# Antibody mutations at an interface with the lipoprotein GldH

The target, gliding motility lipoprotein GldH from Flavobacterium: MKAKLILFALVFVLTSCNKNEVYDEFNRDFSDNRWEAKDVKLFEFENIQSEGVCELKLHFGHISGFQFKEVPLEVEITTPDGKVETLPVVMKLIDESGNDIGDCTGDICDVFQTIKTFDILEKGKYKVAVKSKFTGPYLPNALGVGILIERQK

The starting antibody Fv: VH: QVQLVQSGAEVKKPGSSVKVSCKASGGTSSRSYASWVRQAPGQGLEYLGYIYPYYDIARYNQKFKGRVTITADKSTSTAYMELSSLRSEDTAVYYCARTYKYYDDGREDEYWGQGTMVTVSS VL: DVVMTQSPLSLPVTLGQPASISCRSSQSVVRSEDNTQLYWFQQRPGQSPRRLIYKASNRDSGVPDRFSGSGSGTDFTLKISRVEAEDVGVYYCMQHIQSPRTFGQGTKLEIK

Predicted complex (target, then binder):
């Protein structure tokens, strides 16, 4: 039993970075995988420099075989100048053939959907509030919701 | 490049427990899950379970329900697998694997640890 | 559990010649059009497993293009267009359509 320890100088090659990412936050605080309408998910960030055209994407994590094809959400955006924009969003989860739209590993799925394009993402503080408008007592099988902002390519 | 380093070999008595660690280094993506697979001497691969730290969710092979616990410590990038009530048939090399998913192009990368030999004998 | 059945279990191949490994699942492993939960692994002698193919046909980073995966439904194939000495080892298919993930029995590839 002789293990010959071969010490190699390891060269780390960065295989992938999202150079266009401005902001990426994800909220997983969902008791019993349930999202109630009163549970507003808040995202706050400070953009340190103005950016060109950017996309705002909604990230939704869910268990596969979701019971509903679409889920109504409401997204409220407060820009640095204090203006507030409220967007009704329809989150699409299941296609017309009954297949998950998201990228699933086992029973855990991730959906990304662009909900707004900014002509200019201004410097300053942003607030984004996301809430479910699902008409039942709660949205079941919800694992997380997040906001991703990317520079348009 | 991601590297996974597992804890060292263990010799255990029947009825005891073992906890194997798997530390990841060099990763740049926050979205990953850690899987545990074992291989008895001269045998094929057998899946134990996984943990998705991003969601704090673990899933287990029902064959091992009640005996296996998979956890993760995000601050140290370390996953753990604990197997209790050990039997001689649990003698195997235990591997961890970490899978990174990239939403922008749908690509996946997977890396494996060096394996940890667990020997269960009286 | 979804049963994964590989053939052949032993595959002697002449260097430079093609190799083909079959994998059949006891039920469909197709989640959707671009999402087939079928994976291929290589384990060289004395080494950890290495994933070669994810979602039936996508090569992992650093996997040579002589490896390709194909198939649909329940029948899948891993092909090596020209076998090299470094390809010796055991190849496994695996499904992740249902928990638990299950592997095939393995196919031992040897140079004859």
């Amino acid at each position: 039993m002789k293990a010959k320890l071969i010490l190699f100088a390891l060269v780390f090659v960065l295989t992938s970075c999202n150079k266009n990412e401005v902001y990426d936050e994800f909220n997983r605080d969902f008791s019993d995988n349930r999202w109630e309408a009163k549970d507003v998910k808040l995202f706050e960030f400070e953009n340190i420099q103005s950016e060109g055209v950017c996309e705002l994407k909604l990230h939704f994590g869910h268990i596969s075989g979701f019971q509903f094809k679409e889920v109504p959400l409401e997204v409220e955006i407060t820009t640095p100048d204090g203006k507030v924009e409220t967007l009704p969003v329809v989150m699409k989860l299941i296609d017309e053939s009954g297949n998950d739209i998201g990228d699933c590993t086992g029973d855990i799925c991730d959906v990304f959907q662009t909900i707004k394009t900014f002509d200019i993402l201004e410097k300053g503080k942003y607030k984004v509030a996301v809430k479910s408008k699902f008409t039942g007592p709660y949205l079941p099988n919800a694992l997380g919701v997040g906001i991703l902002i990317e520079r348009q390519k | 490049q991601v590297q996974l380093v597992q804890s060292g070999a263990e010799v255990k008595k029947p009825g005891s427990s073992v906890k194997v660690s798997c530390k990841a280094s060099g990763g740049t993506s926050s979205r990953s899950y850690a899987s545990w697979v074992r291989q008895a001497p001269g045998q094929g691969l057998e899946y134990l379970g996984y943990i998705y730290p991003y969601y704090d969710i673990a899933r287990y092979n029902q064959k091992f329900k009640g005996r296996v616990t998979i956890t993760a410590d995000k601050s140290t990038s370390t996953a753990y697998m604990e197997l209790s009530s050990l039997r001689s048939e649990d003698t195997a090399v235990y591997y961890c694997a970490r899978t990174y998913k990239y939403y922008d192009d749908g690509r996946e990368d997977e890396y494996w640890g060096q394996g940890t030999m667990v020997t269960v004998s009286s | 559990d979804v049963v994964m059945t590989q053939s052949p279990l032993s595959l002697p191949v002449t260097l430079g010649q093609p190799a083909s490994i079959s994998c059949r699942s006891s039920q469909s492993v197709v989640r959707s059009e671009d999402n087939t939960q079928l994976y291929w692994f290589q384990q060289r002698p004395g080494q950890s497993p290495r994933r070669l193919i994810y979602k039936a046909s996508n090569r992992d980073s650093g996997v040579p293009d002589r490896f390709s995966g194909s198939g649909s439904g329940t029948d899948f194939t891993l092909k090596i267009s020209r076998v090299e000495a470094e390809d010796v080892g055991v190849y496994y298919c695996m499904q992740h359509i249902q928990s638990p993930r299950t592997f095939g029995q393995g196919t031992k590839l040897e140079i004859k």

Antibody residues carry H: for the heavy chain or L: for the light, and residues without a prefix belong to GldH. Numbering is sequential along each chain. Nothing here is measured: all structures and effects on binding are computed.

The site combines hydrophobic strand residues (F26, I108, F112, L143 and L148) with an acidic stretch containing D100, D103, D107 and D110. In the starting model, CDR-H2 lies over F26 and I108, CDR-H3 reaches D103 and F112, and the light chain meets the loops around D100 and G106.

Each round mutates the template, meaning the best design so far, and is judged against it.

## Round 1: H:Y54->L

With H:Y54->L, predicted binding goes up sharply. In CDR-H2, tyrosine rests against F26 and H59. Leucine keeps the F26 contact and the backbone hydrogen bond to R28 but no longer meets H59. A smaller, aliphatic side chain may fit more comfortably beside the phenylalanine ring. This variant becomes the template.

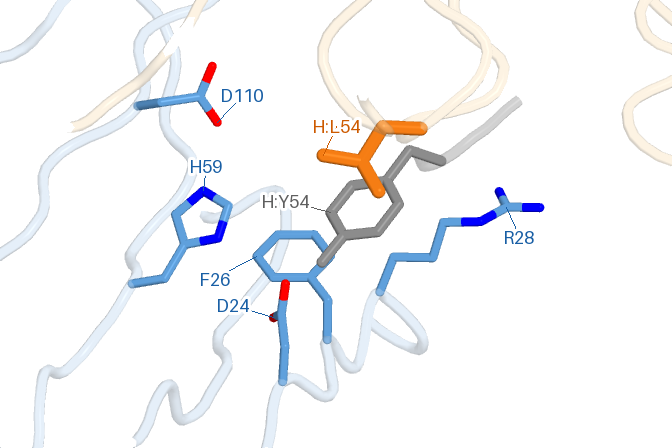
H:Y54->L beside F26, R28 and H59, with the old side chain gray, the new one orange and target residues blue. The close-ups each come from a single predicted structure, whose polar contacts are dashed; a bond that most other predictions lack is treated as absent in the text.

## Round 2: L:R31->H

In the L:R31->H variant, the modelled interaction with GldH is roughly preserved. The CDR-L1 arginine forms a salt bridge with D100 and hydrogen bonds to S64 and the G106 backbone. The shorter histidine only grazes this area, and L:H96 loses its G106 contact. These interactions seem to add little net benefit, perhaps because water competes for them. The template is unchanged.

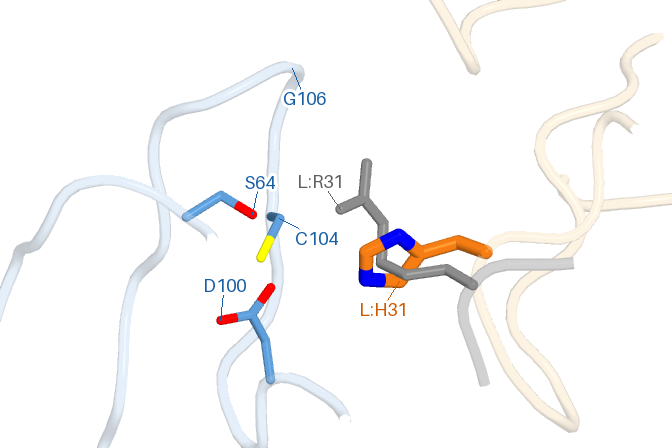
L:R31->H near S64, D100 and G106.

## Round 3: H:Y55->W

One would expect H:Y55->W to bind far more weakly than the template. This CDR-H2 tyrosine nestles among F26, G61, I108 and L143 and hydrogen-bonds to D110. Tryptophan is bulkier and lacks the hydroxyl, so it may fit poorly, but the variant cannot be placed reliably on GldH and its contacts are unknown. Tyrosine stays.

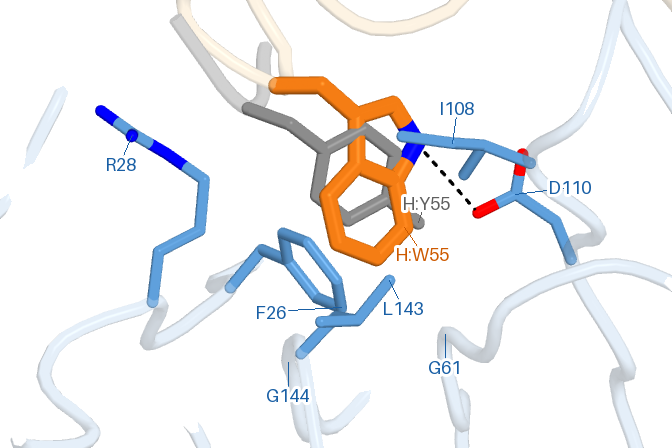
H:Y55->W with F26, I108, D110 and L143.

## Round 4: H:Y50->E

The computed change in binding for H:Y50->E is essentially none. Tyrosine, in CDR-H2, lies against T105 and hydrogen-bonds to its backbone, whereas glutamate finds no lasting partner. The antibody shifts, and H:Y52 takes over those interactions while giving up its hydrogen bond to D110. H:K101 also loses its bond to C104. The neighbouring tyrosine may be compensating for the missing one. The mutation is not carried forward.

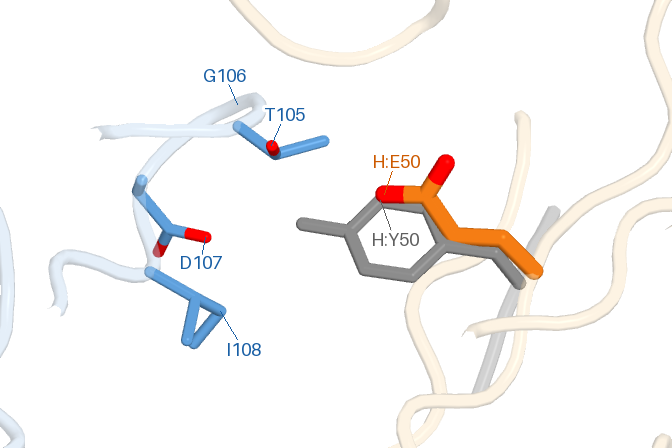
H:Y50->E beside T105, G106 and I108.

## Round 5: H:L54->H/H:D56->P/H:Y102->R

Against the template, H:L54->H/H:D56->P/H:Y102->R is predicted to make a much poorer binder. Beforehand, H:L54 contacts F26, H:D56 brushes R28, and H:Y102 in CDR-H3 has no persistent contact. No dependable arrangement emerges for the variant. Histidine could spoil the packing, or proline could distort CDR-H2, but this round cannot separate the causes. All three mutations are dropped.

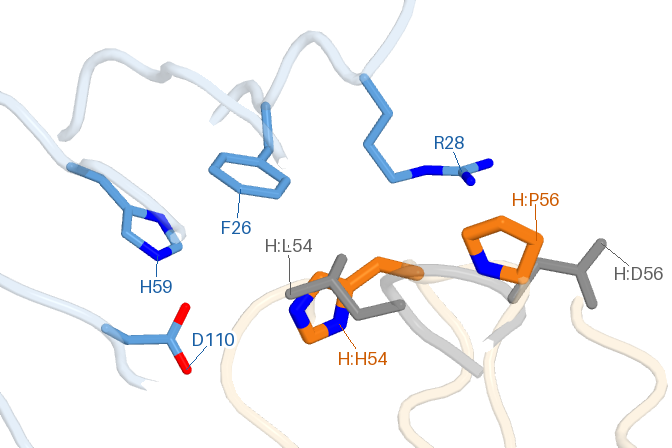
H:L54->H/H:D56->P near F26, R28 and H59.

## Round 6: H:Y103->H

With H:Y103->H, predicted binding goes up. Either ring at this CDR-H3 position sits against F112 and L148 and hydrogen-bonds to E150, so histidine does the same job with less bulk. Elsewhere, H:R31 gains contact with H59 and L:R31 loses its salt bridge to D100. These contacts do not clearly explain the gain. Histidine enters the template.

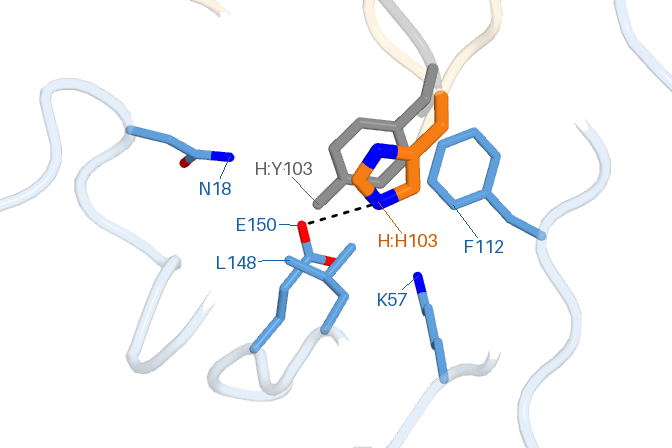
H:Y103->H with F112, L148 and E150.

## Round 7: L:Q37->M/L:H96->G/L:P100->Q

In the L:Q37->M/L:H96->G/L:P100->Q variant, the modelled interaction is strengthened. The CDR-L1 methionine just reaches C104, where glutamine had no stable contact. In CDR-L3, glycine gives up the histidine's contact with T105, and neither L:P100 nor L:Q100 engages GldH consistently.

Meanwhile, L:R31 regains its D100 salt bridge and settles against C104, and H:Y52 packs against D110. The mutations may help neighbouring residues seat themselves, though none can be credited alone. All three are carried forward.

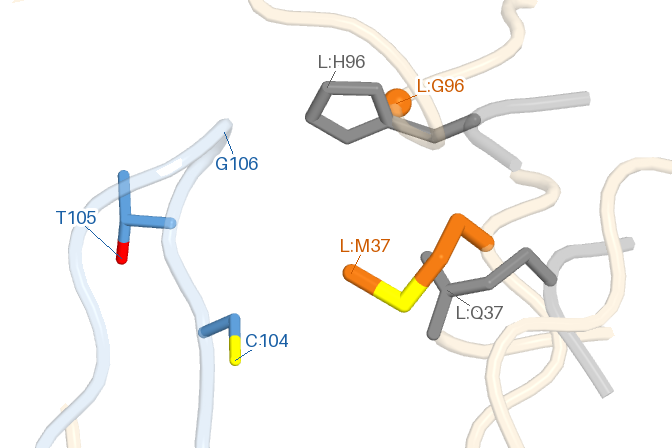
L:H96->G/L:Q37->M near C104, T105 and G106.

## Round 8: H:K101->N/L:Q98->L/L:S99->Y

One would expect H:K101->N/L:Q98->L/L:S99->Y to bind more weakly than the template. The CDR-H3 lysine forms a salt bridge with D103 and hydrogen bonds to T105 and the C104 backbone. Short, neutral asparagine keeps none of these. In CDR-L3, tyrosine loses the serine's hydrogen bond to D107, while leucine skims G106 as glutamine did. The lost charge pair is a plausible cause, though it is not isolated here. The template stands.

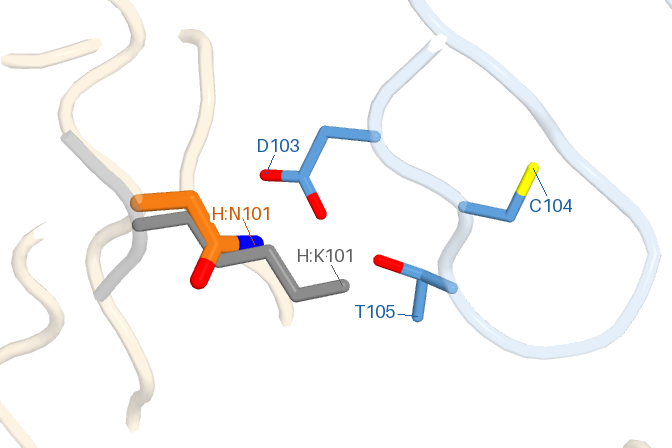
H:K101->N beside D103, C104 and T105.

## Round 9: L:S32->K

For L:S32->K, the computed change in binding is negligible. Both residues contact N99 from CDR-L1, and the longer lysine adds a hydrogen bond to the backbone of I101. Restraining a flexible side chain may cost about as much as that bond returns. Serine is retained.

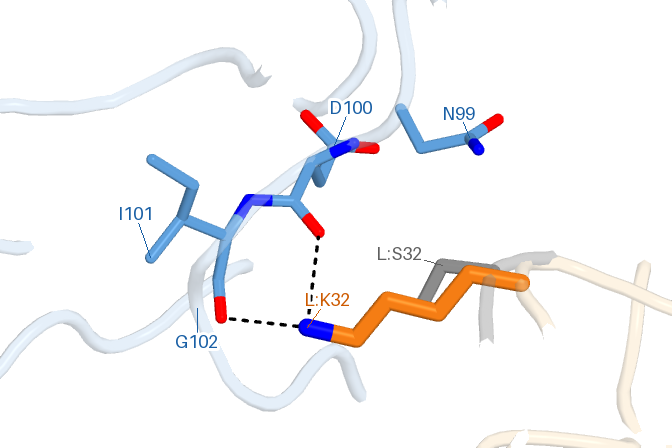
L:S32->K near N99, D100 and I101.

## Round 10: H:L54->H

H:L54->H is predicted to leave the antibody a far poorer binder than the template. Histidine keeps the F26 contact and the backbone bond to R28 and adds contact with H59, while H:Y52 stops packing against D110. Tyrosine and histidine both reach H59 and both fare much worse than leucine, suggesting that a polar aromatic ring is ill suited here. This mutation could also account for round 5, although that template was different. Leucine stays.

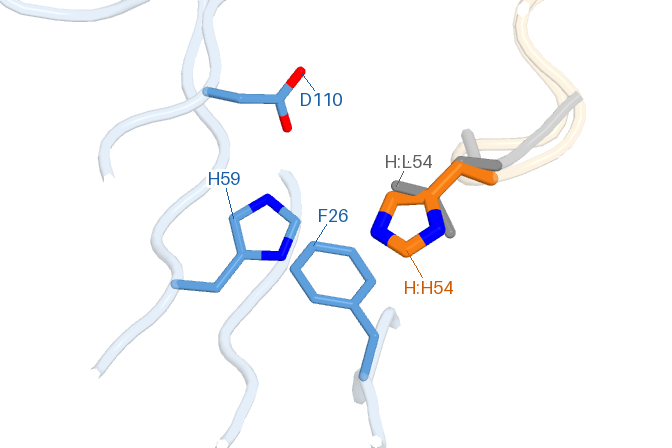
H:L54->H with F26, H59 and D110.

## Round 11: H:Y33->K/H:Y55->H/L:S32->R

With H:Y33->K/H:Y55->H/L:S32->R, predicted binding goes down steeply. H:H55 still hydrogen-bonds to D110 but lacks the tyrosine's contacts with G61, L143 and R28. The CDR-H1 lysine stays against T105 and adds a hydrogen bond, and the arginine bonds to the backbone from D100 to G102.

The antibody also shifts, so H:Y50 loses its bond to T105 and H:Y52 its packing against I108 and D110. The new polar contacts apparently cannot make up for a loosened CDR-H2, though no mutation can be singled out. The set is discarded.

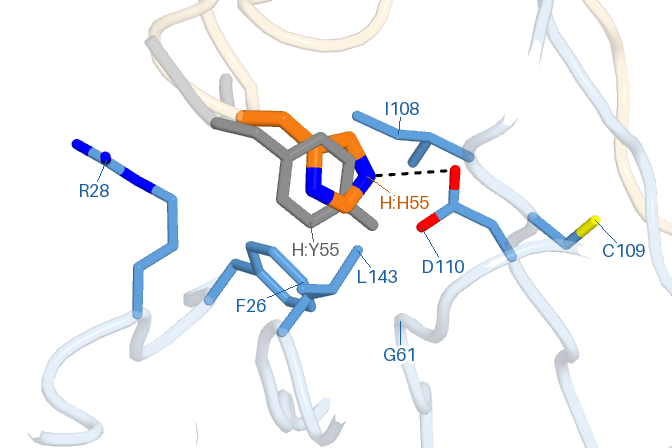
H:Y55->H with F26, G61, I108, D110 and L143.

## Round 12: H:R59->F

In the H:R59->F variant, the modelled interaction is weakened. The CDR-H2 arginine pairs with D107, whereas phenylalanine hardly reaches D107 or I108 and offers a carboxylate no countercharge. H:I57 also loses contact with L143. New contacts elsewhere, with C17, D24 and K57, seem insufficient to compensate. The template keeps arginine.

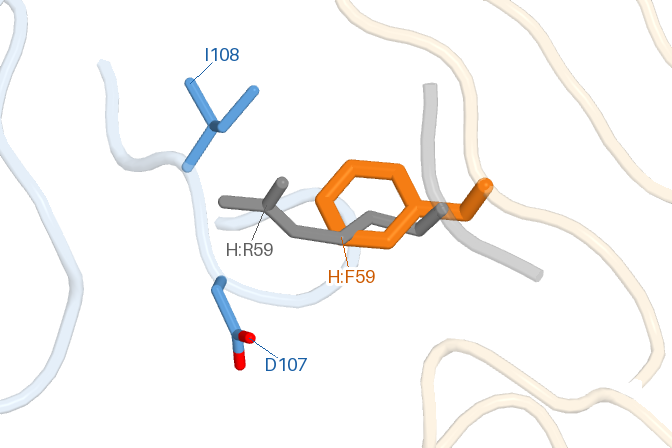
H:R59->F beside D107 and I108.

## Round 13: L:S99->T

One would expect L:S99->T to bind about as tightly as the template. Threonine retains a hydroxyl but loses the serine's hydrogen bond to D107, and the salt bridge between H:D104 and K153 also disappears. Neither interaction appears essential, which makes the lost serine bond a less likely explanation for round 8. The template is unchanged.

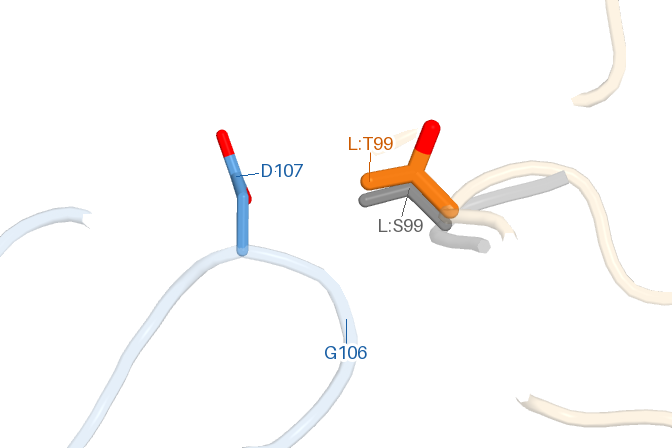
L:S99->T near G106 and D107.

## Round 14: H:K101->A

The computed effect of H:K101->A on binding is a decrease. Alanine makes only glancing contact with D103 and forfeits the salt bridge, along with the hydrogen bonds to C104 and T105. Made alone, this mutation supports the inference from round 8 that the acidic surface favors lysine's reach and charge. Lysine stays.

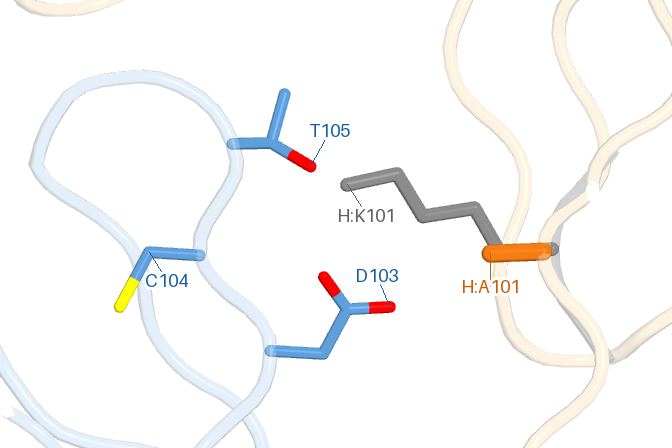
H:K101->A with D103, C104 and T105.

## Round 15: H:Y33->L/H:D56->W/L:S32->L

Against the template, H:Y33->L/H:D56->W/L:S32->L is predicted to give a poorer binder. H:L33 meets T105 as tyrosine did, H:W56 loses the aspartate's faint contact with R28, and L:L32 touches D100 as well as N99. H:R31 gains a hydrogen bond to H59. The salt bridge from H:D104 to K153 is lost, but that was tolerated in round 13. The contacts leave the cause unclear, and the set is dropped.

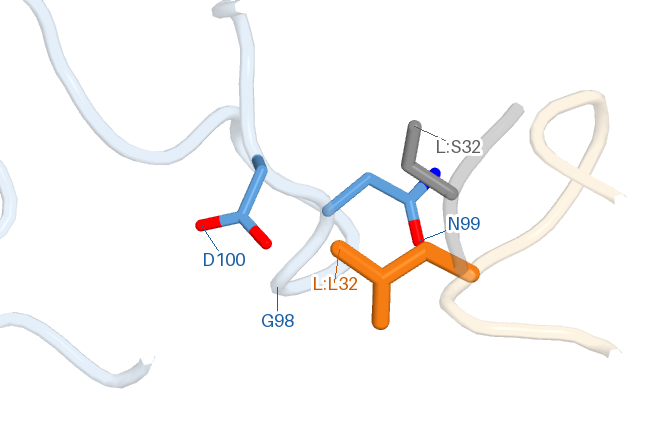
L:S32->L near G98, N99 and D100.

## The resulting design

The best design is the template from round 7, carrying H:Y54->L/H:Y103->H/L:Q37->M/L:H96->G/L:P100->Q. It is predicted to bind far better than the start, and its interface is modelled with confidence.

Its sequence: VH: QVQLVQSGAEVKKPGSSVKVSCKASGGTSSRSYASWVRQAPGQGLEYLGYIYPLYDIARYNQKFKGRVTITADKSTSTAYMELSSLRSEDTAVYYCARTYKYHDDGREDEYWGQGTMVTVSS VL: DVVMTQSPLSLPVTLGQPASISCRSSQSVVRSEDNTMLYWFQQRPGQSPRRLIYKASNRDSGVPDRFSGSGSGTDFTLKISRVEAEDVGVYYCMQGIQSQRTFGQGTKLEIK

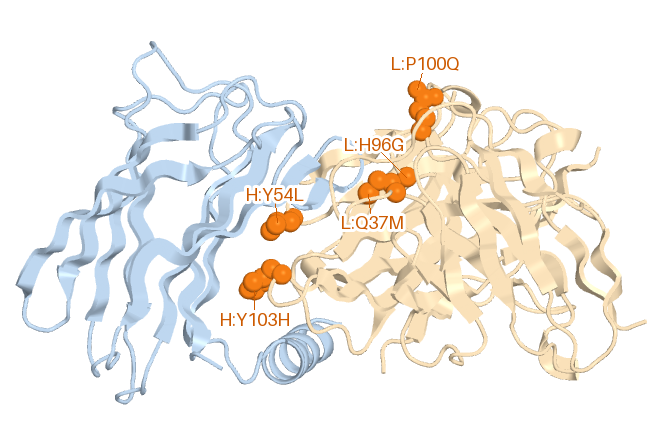
The final complex, with GldH pale blue, the antibody pale orange and side chains that differ from the start as orange spheres.

## What GldH asks of a binder

The predictions favor a CDR-H2 fitted closely to F26, I108 and L143, with aliphatic H:L54 beside H:Y55, whose tyrosine combines broad packing with a hydrogen bond to D110. They also favor long, positive side chains at H:K101 and H:R59, facing D103 and D107 respectively. Compact H:H103 is preferred to tyrosine against F112 and L148, and L:M37, L:G96 and L:Q100 are favored as a group.

They argue against polar rings in place of H:L54, tryptophan in place of H:Y55, and neutral replacements for H:K101 or H:R59. The single mutations tried at H:Y50, L:R31, L:S32 and L:S99 make or break polar contacts with little predicted effect, so a modelled hydrogen bond alone is a weak reason to choose a residue.